# Antibody Fv variants against a rhodanese-related sulfurtransferase

A loop histidine, offering both its ring and its backbone to a partner, marked this site on a rhodanese-related sulfurtransferase from Sphingobacteriaceae. The binder was an antibody Fv. Structures and binding effects alike were evaluated in silico, not measured.

Target sequence: MESISAIELKQRISNNDSLIMIDVRDNIEFHSFNIGGIHVPLGKLENYIEDCDLDKQDEIVVICQRGLRSKTAAVILLNKGFMNVRNLSGGLLALRKASMN

Starting design: VH: QVQLVQSGAEVKKPGSSVKVSCKASGGNPDPYMISWVRQAPGQGLEYLGYIEIKSGNTNYNEKFKGRVTITADKSTSTAYMELSSLRSEDTAVYYCARSSLVIPKPPDDMYVWGQGTMVTVSS VL: DVVMTQSPLSLPVTLGQPASISCRSSQSVENIVGQTLLNWFQQRPGQSPRRLIYKVSNRDSGVPDRFSGSGSGTDFTLKISRVEAEDVGVYYCMQSLQYPWTFGQGTKLEIK

Numbering is sequential along each chain and follows no antibody scheme. Binder residues carry VH or VL, and all others belong to the target.

In the starting design, CDR-H2 met that histidine, His39, along with His31, Tyr48 and Asp53. CDR-H1 touched Ile38, CDR-H3 paired with the backbone of Leu19, and CDR-L1 covered a hydrophobic patch around Phe33 and Leu95. This design was the first running best.

## Trial 1: VH p.Pro29Leu

VH Pro29, in CDR-H1, only grazed Asp53. The model flagged p.Pro29Leu as probably neutral for affinity, and it was not kept.

Leucine found no steady partner, and VH Glu52 lost its contacts with His39. A nonpolar side chain probably had little to gain beside an aspartate.

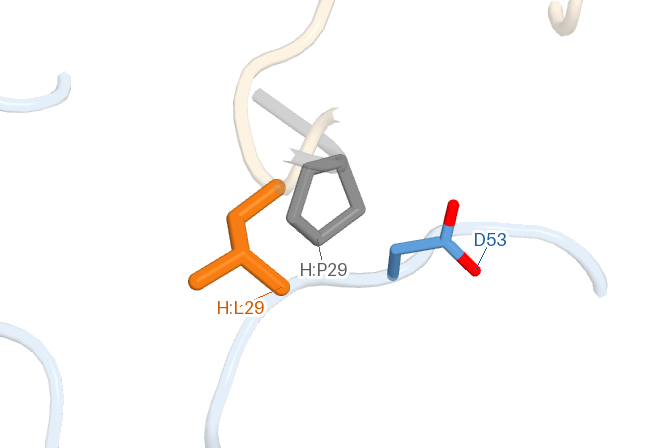
VH p.Pro29Leu near Asp53, with the old side chain in gray, the new one in orange and the target in blue. Dashes in these pictures mark polar contacts in a single prediction; a bond that most other predictions lack is treated as absent in the text.

## Trial 2: VH p.Ile103Ser

VH Ile103, in CDR-H3, lay against Gly36 and shared a backbone-to-backbone hydrogen bond with Leu19. Where p.Ile103Ser was made, predicted affinity was roughly preserved, and the running best stood.

Serine gave up Gly36 but kept the hydrogen bond, suggesting that the main chain did the useful work here.

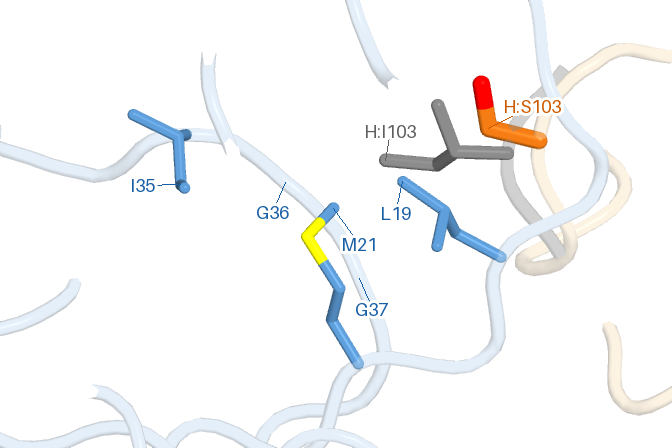
VH p.Ile103Ser with target Leu19, Met21 and Gly36.

## Trial 3: VL p.Ile32Leu

VL Ile32, in CDR-L1, nestled among Phe33, Ile35, Leu95 and Arg96, its backbone hydrogen-bonded to Ser99. Given p.Ile32Leu, the model expected essentially unaltered binding, so isoleucine stayed.

Leucine reproduced all those contacts, and the patch seemed to accept either isomer. Elsewhere, VH Ile103 reached Ile13 while VH Glu52 let go of His39.

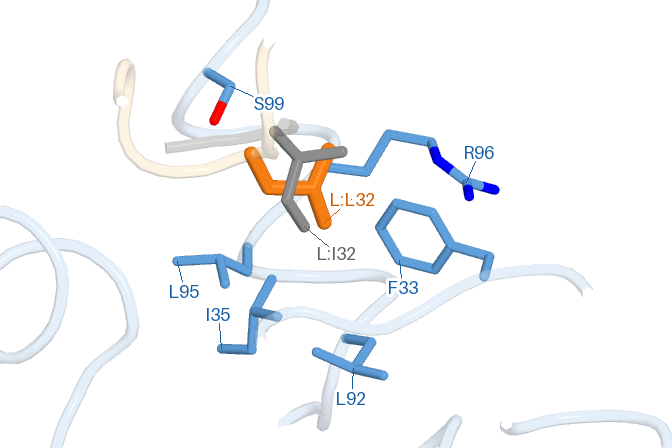
VL p.Ile32Leu among target Phe33, Ile35, Leu95, Arg96 and Ser99.

## Trial 4: VH p.Asn57Leu

VH Asn57, in CDR-H2, hydrogen-bonded to the backbone of His39. With p.Asn57Leu, the Fv was predicted to bind about as strongly, and the mutation was set aside.

Leucine, whose side chain cannot form hydrogen bonds, leaned on Lys44 instead, and VH Glu52 lost its hold on His39. The new packing may have offset these losses, or the original bonds may have contributed little.

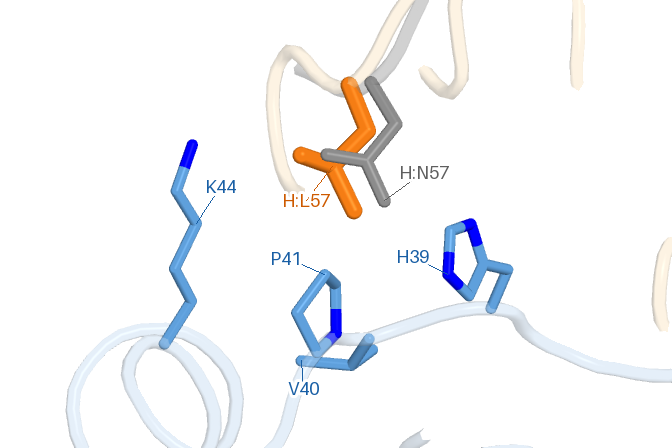
VH p.Asn57Leu with target His39, Pro41 and Lys44.

## Trial 5: VH p.Ile103Met

This mutation put a flexible, unbranched side chain where VH Ile103 touched Gly36 and paired with the Leu19 backbone. The modelled interface was likely equal to that of the running best, which remained in place.

Methionine retained only the backbone bond, and VH Glu52 stopped resting against His39. As with serine, the surviving main-chain pairing plausibly explained the tolerance.

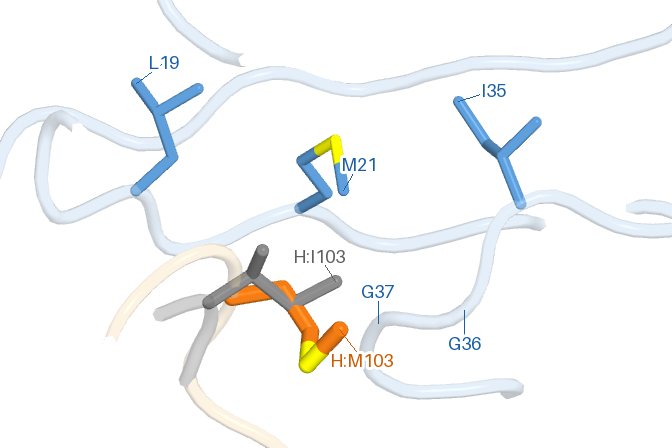
VH p.Ile103Met with target Leu19, Met21 and Gly36.

## Trial 6: VH p.Asn57Ser

Serine offered a shorter polar side chain in place of VH Asn57, which bonded to the His39 backbone. The model flagged p.Asn57Ser for a large affinity gain, and this variant became the running best.

Serine both hydrogen-bonded to His39 and sat against it. Around it, VH Ser55 gained a bond to the His39 backbone, VH Glu52 reached Ile38, and the VH Thr58 backbone bonded to His31 as VH Asn59 lost its own bond there. Since leucine had brought no gain, a small polar residue probably let the whole loop settle more snugly.

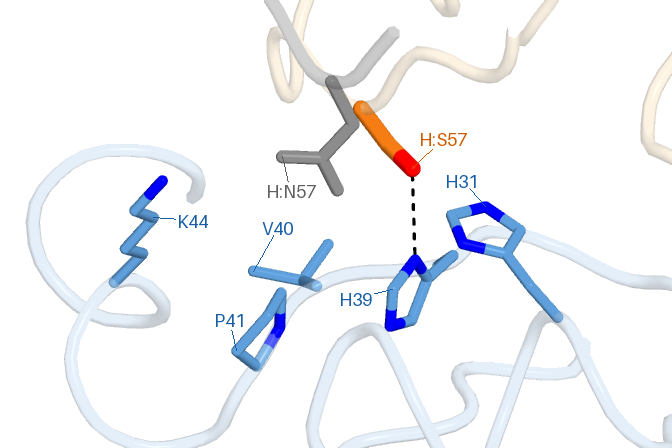
VH p.Asn57Ser with target His31, His39 and Lys44.

## Trial 7: VH p.Ile103Leu

In the new running best, VH Ile103 made only its backbone bond to Leu19. Where p.Ile103Leu was made, computed affinity held about level, and isoleucine was retained.

Leucine kept the bond and added packing against Met21, Gly36 and Gly37. That extra contact brought no evident benefit, again pointing to the backbone as the main contributor.

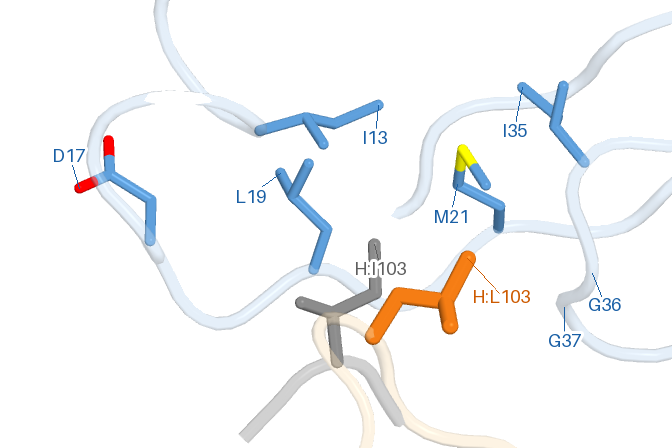
VH p.Ile103Leu with target Leu19, Met21, Gly36 and Gly37.

## Trial 8: VH p.Val102Trp

VH Val102, in CDR-H3, lightly brushed Ser18, Leu19 and Ile20. Given p.Val102Trp, the model expected greatly diminished binding, and the mutation was dropped.

Tryptophan rested on Ile20. In CDR-H2, VH Glu52 lost Ile38 and VH Asn59 regained its bond to His31, reversing two changes from trial 6. The bulky ring may have disturbed how this particular design sat, but the contacts did not explain so large a loss.

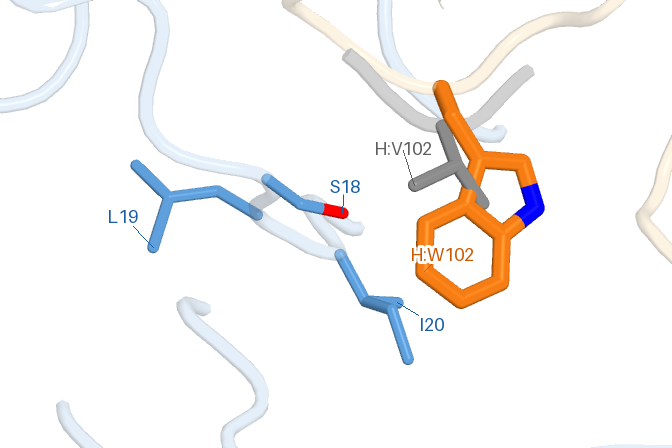
VH p.Val102Trp beside target Ser18, Leu19 and Ile20.

## Trial 9: VH p.Pro31Leu

VH Pro31, in CDR-H1, lay against Ile38 and Leu54. With p.Pro31Leu, the Fv was predicted to bind more strongly, and the mutation joined VH p.Asn57Ser in the running best.

Leucine bridged Ile20 and Leu54. Nearby, VH Asn28 hydrogen-bonded to the Asp53 backbone, while VH Asp30 bonded to Tyr48 and touched Cys52. VH Tyr50 lost its bond to His31, and CDR-L1 lost some packing at Leu95 and Arg96. Longer hydrophobic reach, release from proline's backbone constraint, or both could have improved the fit of CDR-H1.

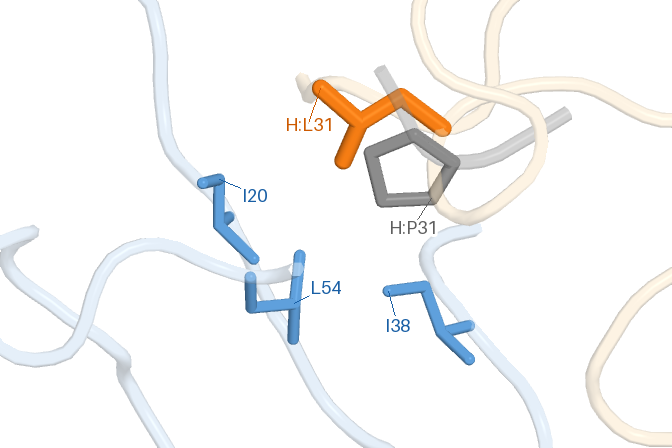
VH p.Pro31Leu with target Ile20, Ile38 and Leu54.

## Trial 10: VH p.Pro104Met

VH Pro104, in CDR-H3, sat against Ile13 and Asn16. The predicted interface for p.Pro104Met was about as good as that of the running best, so proline stayed.

Methionine merely skimmed Asn16. VH Ile103 traded Gly36 and Gly37 for Asn16 and Leu19, VH Val102 left Ser18, and VH Tyr50 recovered its bond to His31. These shifts appeared to cancel out.

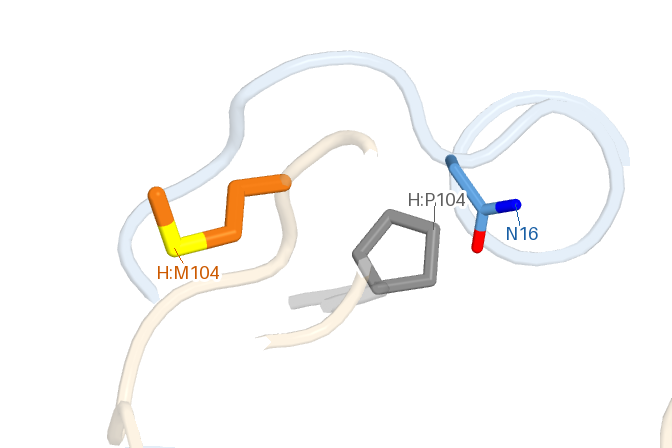
VH p.Pro104Met near target Asn16, with the old binder laid onto the new pose.

## Trial 11: VH p.Pro104Asn

Here an amide replaced the ring of VH Pro104, which contacted Ile13 and Asn16. The model flagged p.Pro104Asn for an affinity gain, and it was carried into the running best.

Asparagine hydrogen-bonded to the backbones of Ile13 and Asp17 and lay against Asn16 and Asp17. VH Tyr50 re-engaged His31 and VH Ile103 met Leu19, although the VH Thr58 bond to His31 and CDR-H3 contacts with Ser18 and Gly37 disappeared. Methionine had also removed the proline and restored the VH Tyr50 bond, so asparagine's own hydrogen bonds were the likelier cause.

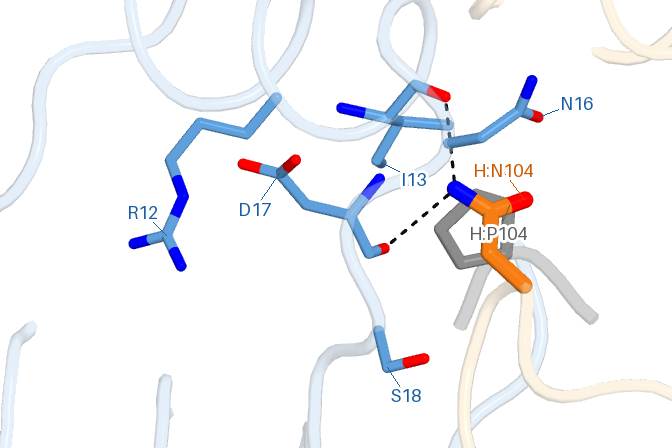
VH p.Pro104Asn with target Ile13, Asn16 and Asp17.

## Trial 12: VH p.Lys54Gly

VH Lys54, in CDR-H2, formed a salt bridge with Asp53 and a hydrogen bond to the Asp51 backbone. Where p.Lys54Gly was made, modelled affinity hardly moved, and the running best kept its lysine.

Glycine lost both interactions and only grazed Tyr48. VH Asp30 settled against Tyr48, and framework residue VH Lys74 exchanged its salt bridge with Asp51 for a bond to that residue's backbone. Salt bridges near solvent often yield little net energy, which may explain the indifference.

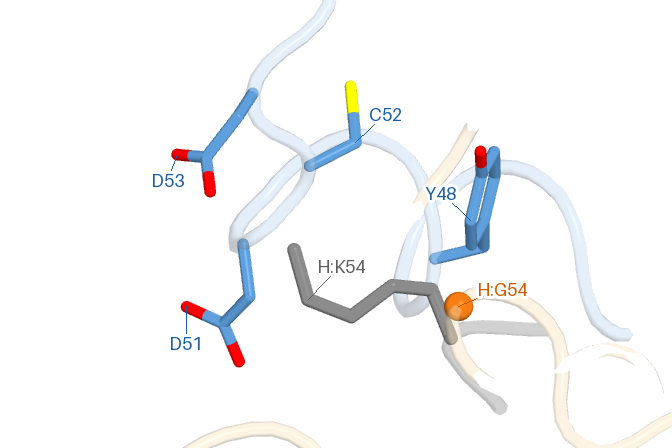
VH p.Lys54Gly with target Tyr48, Asp51 and Asp53.

## Trial 13: VH p.Val102Trp

VH Val102 still made only glancing contact with Ser18, Leu19 and Ile20, in a design now carrying VH Leu31 and VH Asn104. Given p.Val102Trp, the model expected much the same binding, and valine remained.

Tryptophan covered all three residues, while VH Lys54 gained contact with Tyr48 and VL Gln35 lost Ile13. The two mutations adopted since trial 8 may have helped the interface accommodate the ring, though neither was tested alone with it.

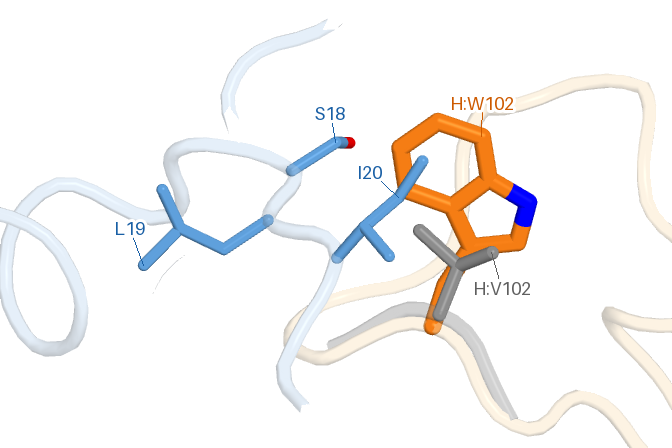
VH p.Val102Trp with target Ser18, Leu19 and Ile20.

## Trial 14: VH p.Asp30Ser

VH Asp30, in CDR-H1, hydrogen-bonded to Tyr48 and the Asp53 backbone and touched Cys52 and Leu54, while sitting near the like charge of Asp53. With p.Asp30Ser, the Fv was predicted to bind about as strongly, and the mutation was not adopted.

Serine kept the backbone bond and the Leu54 contact. Relief of charge repulsion may have balanced the loss of Tyr48 and Cys52.

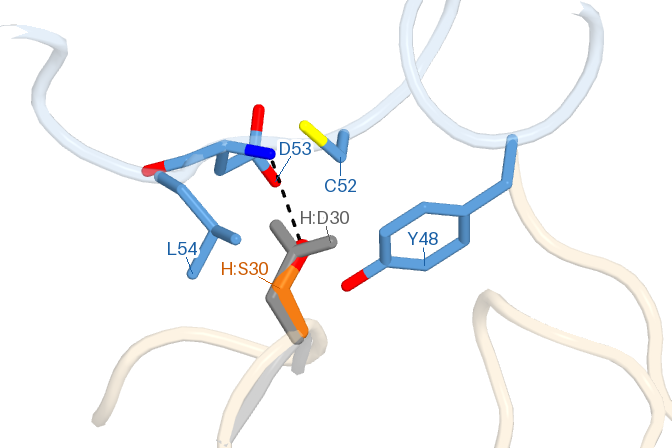
VH p.Asp30Ser with target Tyr48, Cys52, Asp53 and Leu54.

## Trial 15: VH p.Asn104Leu

VH Asn104 bonded to the Ile13 and Asp17 backbones and rested against Asn16 and Asp17. The computed interface for p.Asn104Leu was worse than that of the running best, so asparagine stayed.

Leucine made only faint contact with Asn16, and VL Gln35 lost Ile13. Like methionine, leucine lacks an amide, supporting the inference that hydrogen bonding gave asparagine its advantage.

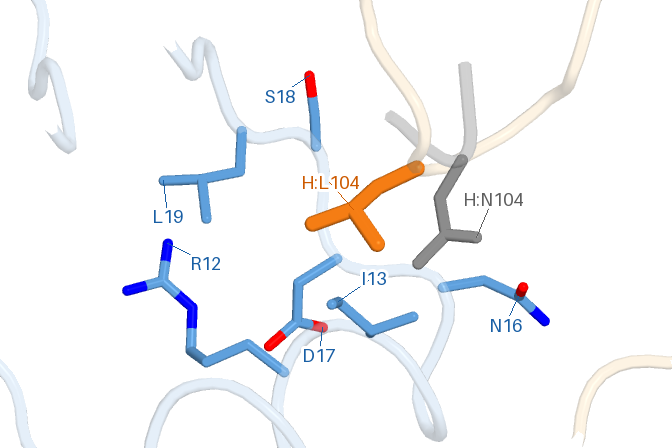
VH p.Asn104Leu with target Ile13, Asn16 and Asp17.

## Trial 16: VH p.Asn59Ser

VH Asn59, in CDR-H2, leaned on His31. The model flagged p.Asn59Ser as making little difference to affinity, and the running best was unchanged.

Serine maintained that contact, and VH Lys54 picked up Tyr48. Either polar side chain apparently sufficed beside His31.

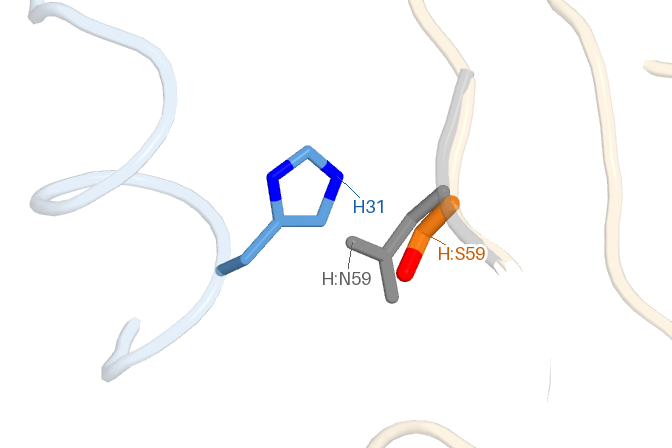
VH p.Asn59Ser beside target His31.

## The design with VH p.Pro31Leu, p.Asn57Ser and p.Pro104Asn

The overall best carried these three VH mutations and an unchanged VL. It was predicted to bind far better than the starting design, and its interface was modelled with confidence.

Final design: VH: QVQLVQSGAEVKKPGSSVKVSCKASGGNPDLYMISWVRQAPGQGLEYLGYIEIKSGSTNYNEKFKGRVTITADKSTSTAYMELSSLRSEDTAVYYCARSSLVINKPPDDMYVWGQGTMVTVSS VL: DVVMTQSPLSLPVTLGQPASISCRSSQSVENIVGQTLLNWFQQRPGQSPRRLIYKVSNRDSGVPDRFSGSGSGTDFTLKISRVEAEDVGVYYCMQSLQYPWTFGQGTKLEIK

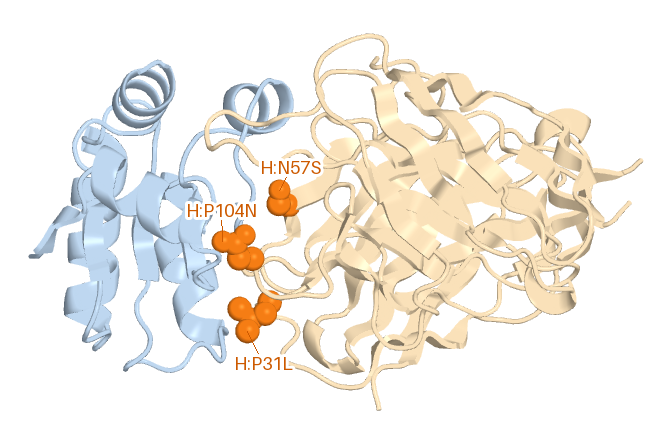
The whole final complex, with the target in pale blue, the binder in pale orange and the side chains that differ from the start as orange spheres.

## What the target wanted from a binder

The predictions favored one feature in each VH loop. At VH 57 it was a small polar side chain, serine, fitted against His39, with VH Glu52 and VH Ser55 bonding to that residue's backbone. At VH 31 it was a hydrophobic leucine spanning Ile20 and Leu54. At VH 104 it was an asparagine able to bond to the backbones of Ile13 and Asp17.

The supporting positions were more permissive. VH 103 paired with the Leu19 backbone whichever side chain was tried, and VL 32 filled its hydrophobic patch as isoleucine or leucine. Neither the charge at VH 30 nor that at VH 54 appeared necessary when removed singly.

The predictions argued against nonpolar replacements for VH Asn104, the larger residues tried at VH 57, and proline at VH 31. They also discouraged tryptophan at VH 102, which was neutral in one setting and very costly in another. Extra packing alone did not reliably help: each predicted gain came with new hydrogen bonds to the target's backbone, made by the mutated residue or its loop neighbours.